# A helical minibinder against a Bacillota phosphoesterase

The target is a phosphoesterase from Bacillota, and the sequence used may be just one domain of the protein.

Target sequence: MKIVVVSDSHADVKSLKLIRERHLHDADLFIHCGDSQLMSNHPDIQGYLTVRGNCDLDQQYPLHRVEKLNHRETLFMTHGHQYDVKYSMQRLYYKALEVGASIVCYGHSHCIGAEMNEGILFLNPGSVVLPRNTKEKTYAIITAETDELEVIYLEVSTGDALIRQTFNR

The binder is a 67-residue helical miniprotein.

Starting binder sequence: MKRPTEGQRRQIRRLAERLERRGAALEDALPEFMEPDGIEIFLAFLRQFKDAYPDEYAELERMARSQ

This is the structural model for those sequences.
């Protein structure tokens, strides 16, 4: 299973289109972790499963999603602003355990980060437009296999892989 | 990274007043406007606001021009 993860695009429609065109043929799911700053009926957000960030006005976006993707993978996605992820991951860790997530995708900080904690993958794809801990504008791809989860961070403009991480499970 | 200009700060204040009266959730967005990259986020917020509340946006523009 392959999941394309973007976040914090702040009205950058061109990047959202580019990422979909690049991966449409082989991705199983496209998700957006909030702060698109697009109304929910905008055509270029419609191809993404999306949550509401702190800069999103449209309240039709849900604050979080729990998605049973298959018999192994439960995705929890949230922007992260309600869990104070800029200051501590602790609230998000407890919420993930509470909902039975295997994969958690979040944003808000504009900082890439991938970690395995208590058998749960926590991933921030960074920002497609305004990175804060890389010079590159980023998004990520999760590949879920039987015994491992792979995370690849990609540069938005080129699609080139920047960092590749594998987590045994 | 650039912080907002004084003119941009005035626009942010006027927007906050209009949104608060309408019950919009500007409070959650405001800290992001103050980040070093916050001007881009603020400009995107104005575009979003214009799409969501075109009449209020037009009034905000009239107020800005009367300065």
């Amino acid at each position: 299973m392959k999941i394309v993860v973007v976040s914090d695009s702040h009205a950058d429609v061109k990047s959202l289109k580019l990422i979909r065109e690049r991966h449409l043929h082989d991705a199983d799911l496209f998700i957006h972790c909030g702060d698109s700053q697009l109304m929910s009926n905008h055509p270029d957000i419609q191809g993404y499963l999306t949550v509401r960030g702190n800069c999103d006005l449209d309240q039709q976006y849900p604050l979080h999603r729990v998605e049973k993707l298959n018999h192994r993978e439960t995705l929890f996605m949230t922007h992260g602003h309600q869990y104070d992820v800029k200051y501590s991951m602790q609230r998000l860790y407890y919420k993930a355990l509470e909902v039975g997530a295997s994969i958690v995708c979040y944003g808000h900080s504009h900082c890439i980060g991938a970690e395995m904690n208590e058998g749960i993958l926590f991933l921030n794809p960074g920002s497609v437009v305004l990175p804060r801990n890389t010079k590159e504008k980023t998004y990520a791809i999760i590949t879920a296999e039987t015994d491992e989860l792979e995370v690849i961070y990609l540069e938005v403009s080129t699609g080139d892989a920047l960092i590749r991480q594998t987590f045994n499970r | 990274m650039k912080r907002p200009t004084e003119g941009q700060r005035r626009q942010i204040r006027r927007l906050a007043e209009r949104l608060e009266r309408r019950g919009a959730a500007l409070e959650d967005a405001l800290p992001e406007f103050m980040e070093p990259d916050g001007i881009e986020i603020f400009l995107a917020f104005l575009r979003q606001f214009k799409d969501a509340y075109p009449d209020e946006y037009a009034e905000l523009e009239r107020m800005a021009r009367s300065q």

The site is almost entirely loops. They carry the target's polar H10, D35, Q37, N54 and R132 and its more hydrophobic C55, L57 and L130, while a helix contributes target K86. The binder approaches with helices 2 and 3 and the loop between them.

All structures and effects here are computed, and none has been confirmed by experiment. Substitutions are always in the binder, and each variant is made from the running best and compared with it.

## Helices 2 and 3 against the target's loops

The first variant is D28G/A44L. D28 rests against target N54 and hydrogen-bonds to it through the backbone, while A44 sits against target Q37. Predicted binding is reduced. The leucine reaches target H10 and A11 as well, but the glycine keeps only the backbone bond, and binder D37 and E40 lose their hold on target R132 and L130. Either a more flexible helix 2 or crowding by the leucine could be responsible.

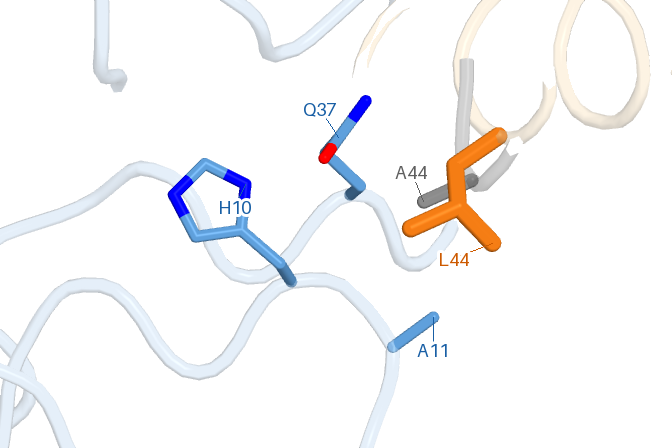
A44L beside target H10, A11 and Q37, with the old side chain in gray, the new one in orange and target residues in blue. Throughout, dashed lines are the polar contacts of just the one model drawn; the discussion ignores those that don't recur across predictions.

E40W replaces a helix 3 glutamate that leans on target L130. Predicted binding is essentially unchanged. The tryptophan lies against target V129 and L130 and hydrogen-bonds to the backbone of target H10, so extra contact here need not bring a gain. The substitution is not kept.

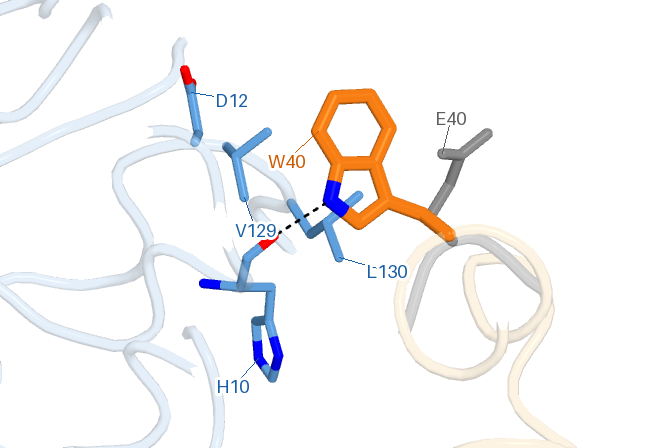
E40W with target H10, D12, V129 and L130.

A29V enlarges an alanine that meets target C55. This, too, leaves predicted binding about the same. The valine loses that contact and only grazes target N54, suggesting that a small branched residue is tolerated but adds nothing. Alanine stays.

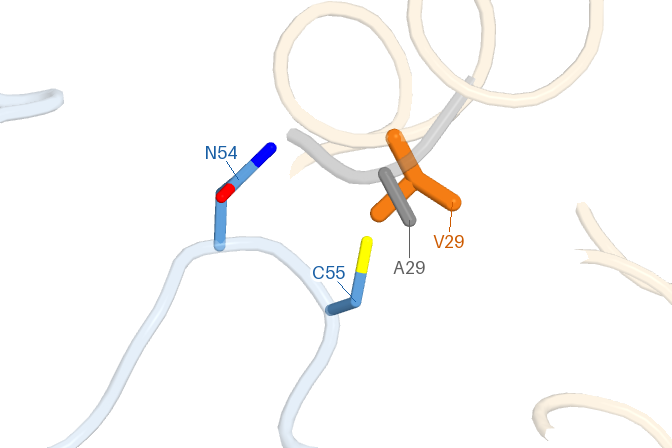
A29V with target N54 and C55.

## The charged patch and the edges of the site

E32F changes a helix 2 glutamate that touches target C55 and forms salt bridges with target K86 and R132. Predicted binding is sharply reduced, and the binder can no longer be placed reliably. A bulky, uncharged ring probably suits this spot poorly because it leaves both positive groups without their partner.

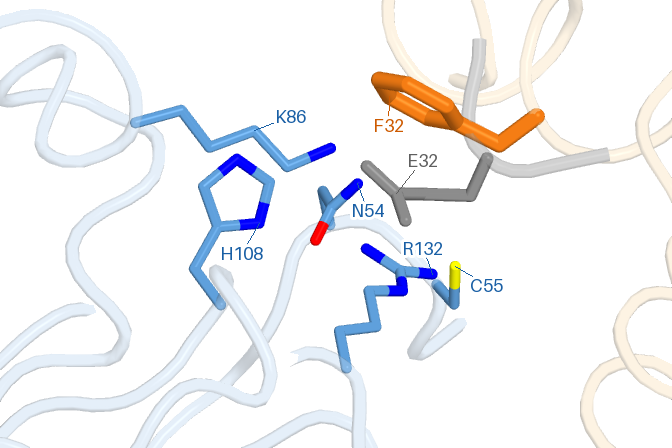
E32F laid onto the earlier design's pose, with target N54, C55, K86, H108 and R132.

In R47Y, the original arginine only brushes target A11. The substitution reduces predicted binding. The tyrosine finds no lasting contact, and although binder M1 now meets target R132, binder D37, E40 and A44 lose contacts. The effect may be indirect, through a shift in how the binder sits.

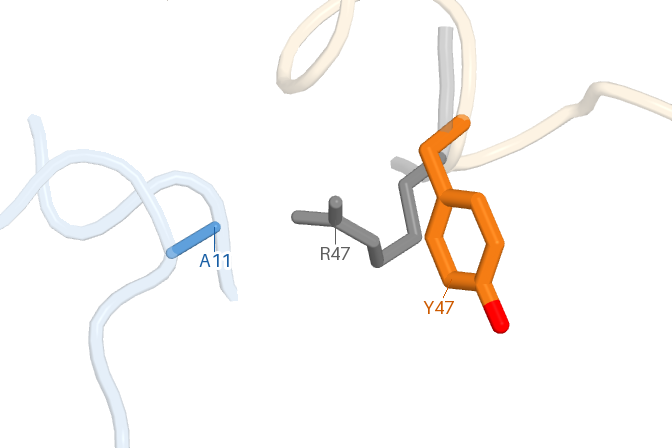
R47Y near target A11.

E35F/E40N alters the loop glutamate paired with target K86 and the glutamate against target L130. Predicted binding is again reduced. F35 lies against target R132, and N40 scarcely reaches the leucine. Losing a salt bridge is a plausible cause, though the two substitutions cannot be separated.

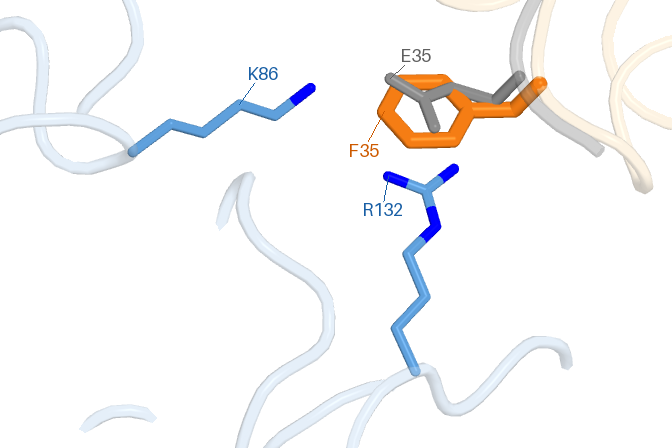
E35F with target K86 and R132.

M1Q/E32D changes the N-terminal methionine, which has no regular partner, and shortens the glutamate that bridges target K86 and R132. Predicted binding is improved, and this variant becomes the running best. Q1 hydrogen-bonds to the backbone of target P131. D32 keeps target C55 and K86 and gains a hydrogen bond to target N54, although it gives up target R132 and sits near the like charge of target D35. Binder D37 also loses its salt bridge, and E40 leaves target L130. The new hydrogen bonds may outweigh these costs, but neither substitution can be credited alone.

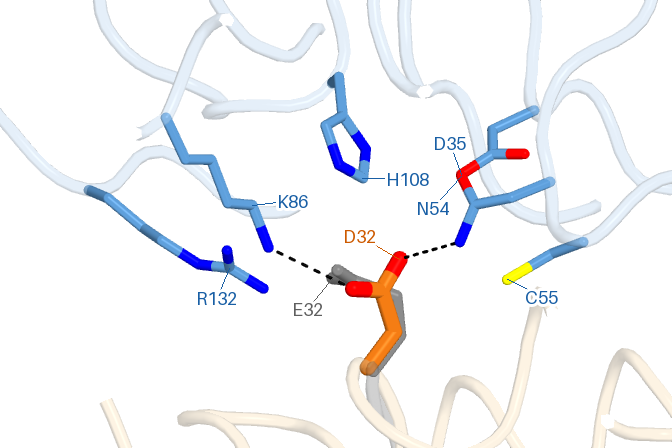
E32D with target D35, N54, C55, K86, H108 and R132.

## The surface around target N54, C55 and L57

A29R/E35D/F45G changes A29 and F45, both against target C55, and E35, which now lies against target R132. Predicted binding is greatly reduced, with no dependable arrangement of the complex. Arginine may be too large for the alanine's place, and glycine removes a hydrophobic ring while probably loosening helix 3.

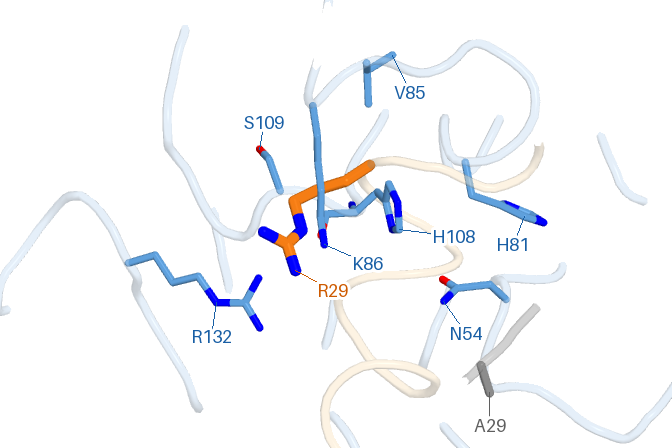
A29R laid onto the earlier design's pose, with target N54, H81, V85, K86, H108, S109 and R132.

Next comes Q1I/D28L/I41Y. Q1 bonds to target P131 and D28 to target N54, while I41 nestles against target H10 and L130 and makes a backbone hydrogen bond to target Q37. The result is a large reduction in predicted binding, and the binder's position becomes uncertain. Tyrosine may overfill the isoleucine's space, but two polar side chains are lost at the same time.

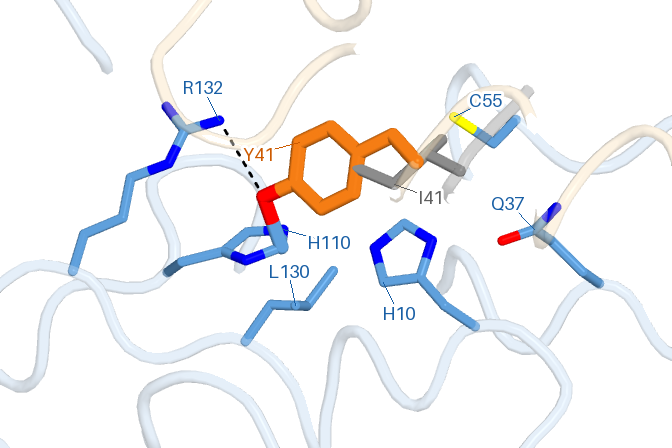
I41Y with target H10, Q37, C55, H110, L130 and R132.

D37E/Q48M/F49W involves D37, against target L130, and F49, against target L57. Q48 touches target Q37 and L57 and hydrogen-bonds to the backbone of target C55 and L57. Predicted binding is strongly reduced, and no trustworthy complex emerges. Methionine cannot reproduce the amide's hydrogen bonds, which makes it a likely contributor.

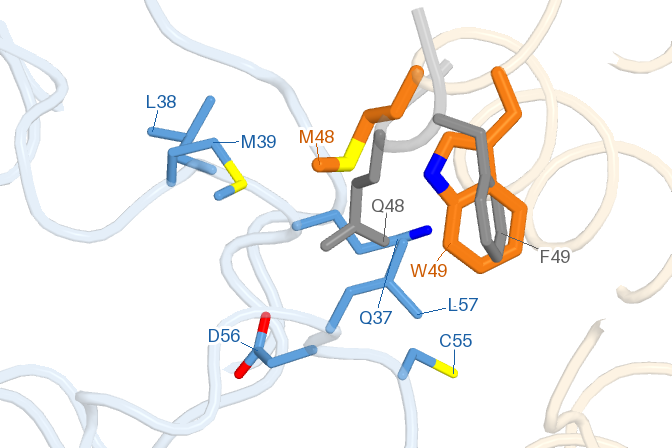
Q48M and F49W with target Q37, L38, M39, C55, D56 and L57.

D28E lengthens the aspartate beside target N54 by one methylene. This improves predicted binding, and E28 joins Q1 and D32 in the running best. It makes the same contacts as the aspartate, so they do not explain the gain. Glutamate's greater preference for helices may help.

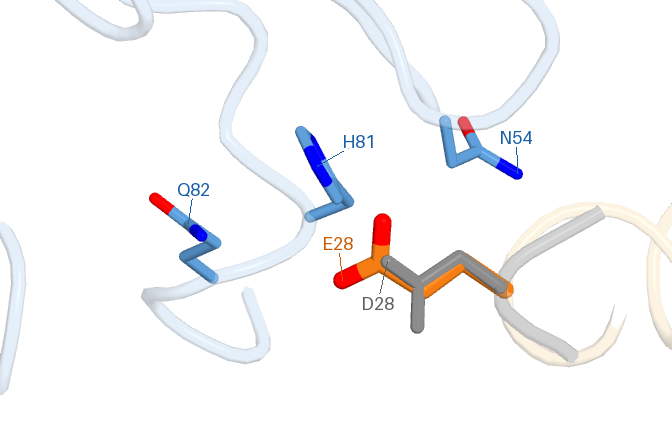
D28E with target N54, H81 and Q82.

In E40Q/F49L, E40 starts without a steady partner and F49 rests on target L57. Predicted binding is markedly reduced. Q40 reaches target L130, L49 still touches target L57, and binder D32 and D37 both pair with target R132. Binder I41 gains contact with target C55, but F45 loses it, and E28 no longer lies against target N54. The smaller leucine may let the helices settle differently, at a cost the new salt bridges do not repay.

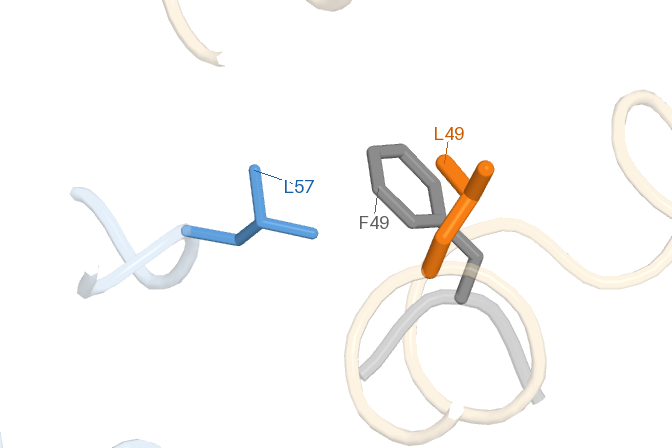
F49L beside target L57.

E28V/E35Y/Q48M replaces E28 at target N54, E35 in marginal contact with target K86 and R132, and Q48 with its bonds to the target backbone. Predicted binding is reduced by a wide margin, leaving no credible docked position. Q48M is shared with an earlier variant that fared similarly, which implicates the lost amide without isolating it.

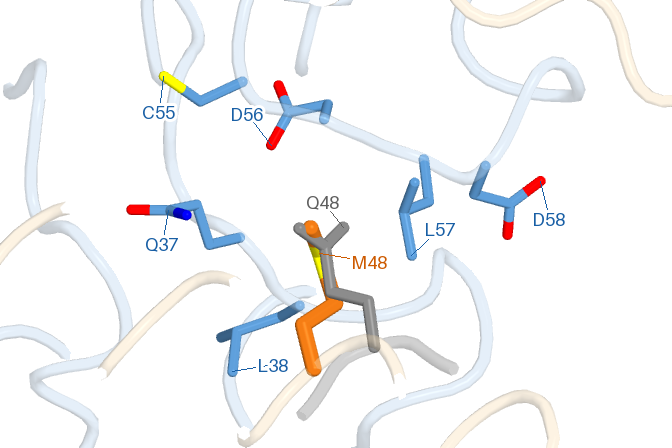
Q48M with target Q37, L38, C55, D56, L57 and D58.

E28N/I41M/F49Y makes fairly conservative changes to the residues facing target N54, target H10 and L130, and target L57, respectively. Predicted binding is heavily reduced, and the complex is unresolved. Shape may matter as much as chemical class here, though the responsible position is unknown.

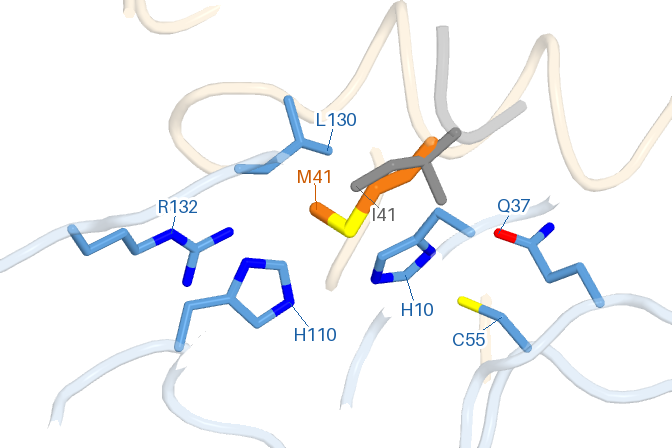
I41M with target H10, Q37, C55, H110, L130 and R132.

E28T/D32E/D37E puts threonine beside target N54, lengthens the aspartate bound to target N54 and K86, and lengthens the one against target L130. A steep reduction in predicted binding follows, with the binder's placement in doubt. The starting design docked with E32, so that residue alone seems an unlikely explanation. Threonine's poor fit to helices could contribute.

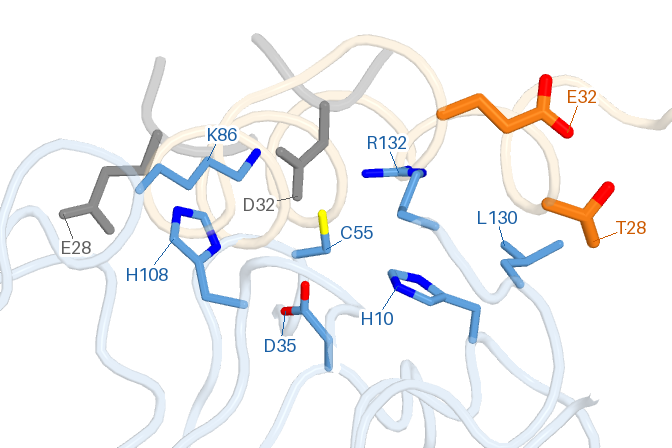
D32E and E28T laid onto the earlier design's pose, with target H10, D35, C55, K86, H108, L130 and R132.

E28F/D32F replaces both acids that meet target N54, including the partner of target K86. Predicted binding is severely reduced, and no convincing complex forms. This agrees with E32F alone and suggests that position 32 needs a carboxylate.

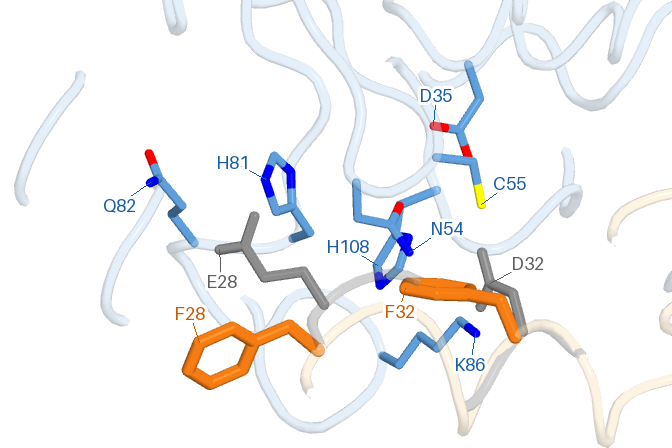
D32F and E28F laid onto the earlier design's pose, with target D35, N54, C55, H81, Q82, K86 and H108.

## Helix 1 and the wider helical bundle

R22A trims a helix 1 arginine that has no persistent target contact. Predicted binding is greatly reduced. The alanine skims target L57, binder D37, Q48 and A52 gain contacts with target R132, D56 and M39, respectively, and F45 leaves target C55. These shifts do not readily explain so large an effect; the arginine may help hold the binder's shape.

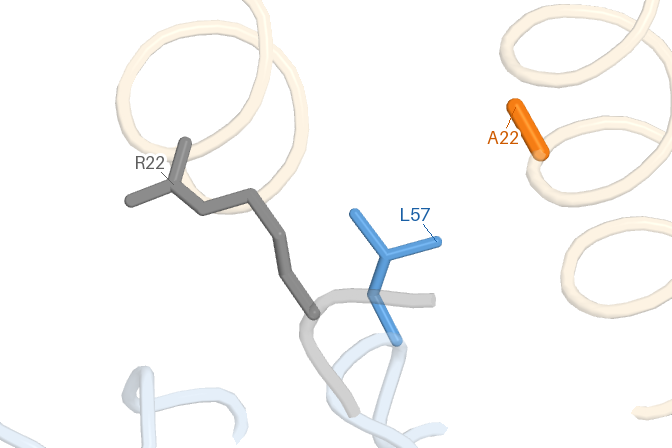
R22A near target L57, with the old binder laid onto the new pose.

E28Y/I41S/F45N changes the residue at target N54, the isoleucine against target H10 and L130, and the phenylalanine against target C55. Predicted binding is drastically reduced, and the binder finds no well-defined position. Two smaller polar residues probably strip helix 3 of much of its hydrophobic face.

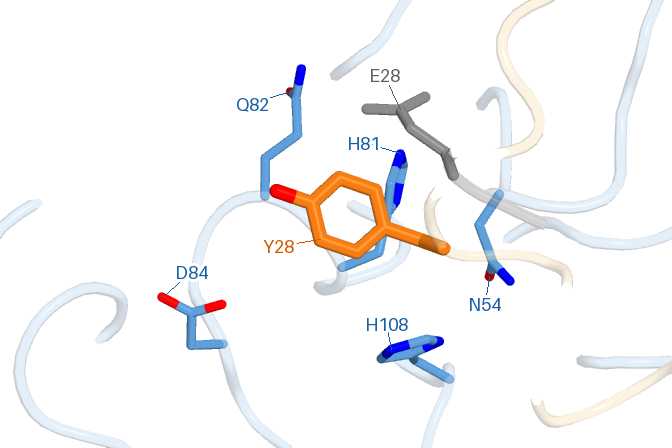
E28Y with target N54, H81, Q82, D84 and H108.

R21A/E40Q/Y57M changes residues in helices 1, 3 and 4, none of which regularly touches the target. Predicted binding is improved, and all three substitutions are carried forward. Binder A21 and M57 stay clear of the target and Q40 only grazes target L130, so contacts do not account for the gain. Since E40Q is accommodated here, F49L becomes the likelier cause of the loss in E40Q/F49L.

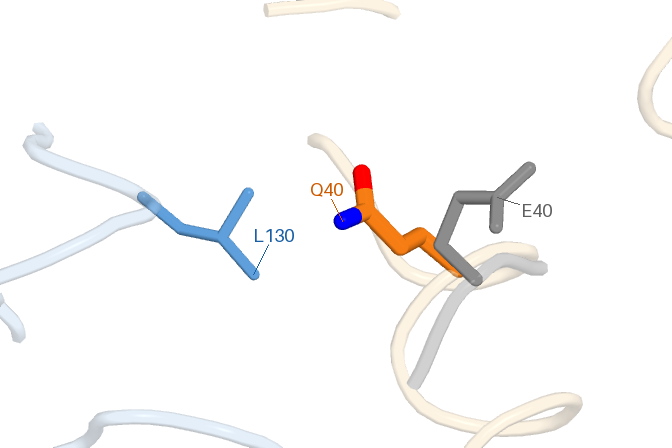
E40Q beside target L130.

## What this target wants from a binder

The best design overall carries M1Q/R21A/D28E/E32D/E40Q/Y57M. Its predicted binding is greatly improved over the start, and its interface is modelled with confidence.

Final binder sequence: QKRPTEGQRRQIRRLAERLEARGAALEEALPDFMEPDGIQIFLAFLRQFKDAYPDEMAELERMARSQ

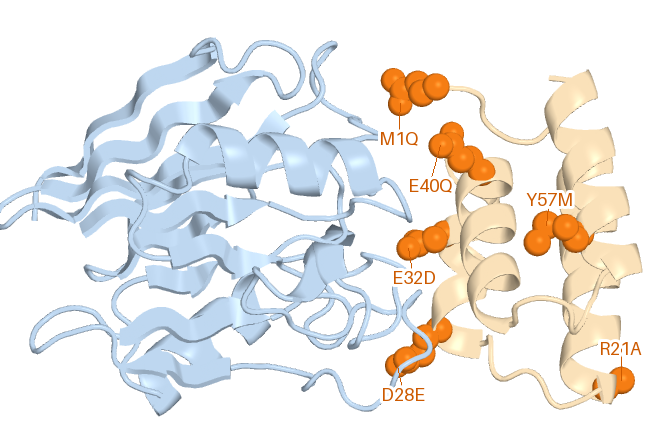
The final complex, with the target in pale blue, the binder in pale orange and side chains that differ from the start as orange spheres.

On helix 2, the predictions favor glutamate at 28 beside target N54, a small residue at 29 by target C55, and an acid at 32 paired with target K86, with aspartate in the best design. In the binder's loop, P36 makes a backbone hydrogen bond to target R132 and D37 rests on target L130.

On helix 3, they favor keeping I41 against target H10 and L130, A44 against target Q37, and F45 and F49 over the target's C55 and L57 patch, with the amide of Q48 bonding to the backbone there. These residues were changed only in combinations, so their individual importance is less certain.

The predictions argue against an aromatic residue at 32, against shrinking or polarizing the hydrophobic face of helix 3, and against R22A and R47Y, even though those arginines hardly meet the target. Extra contacts, including salt bridges to target R132, do not by themselves signal better predicted binding.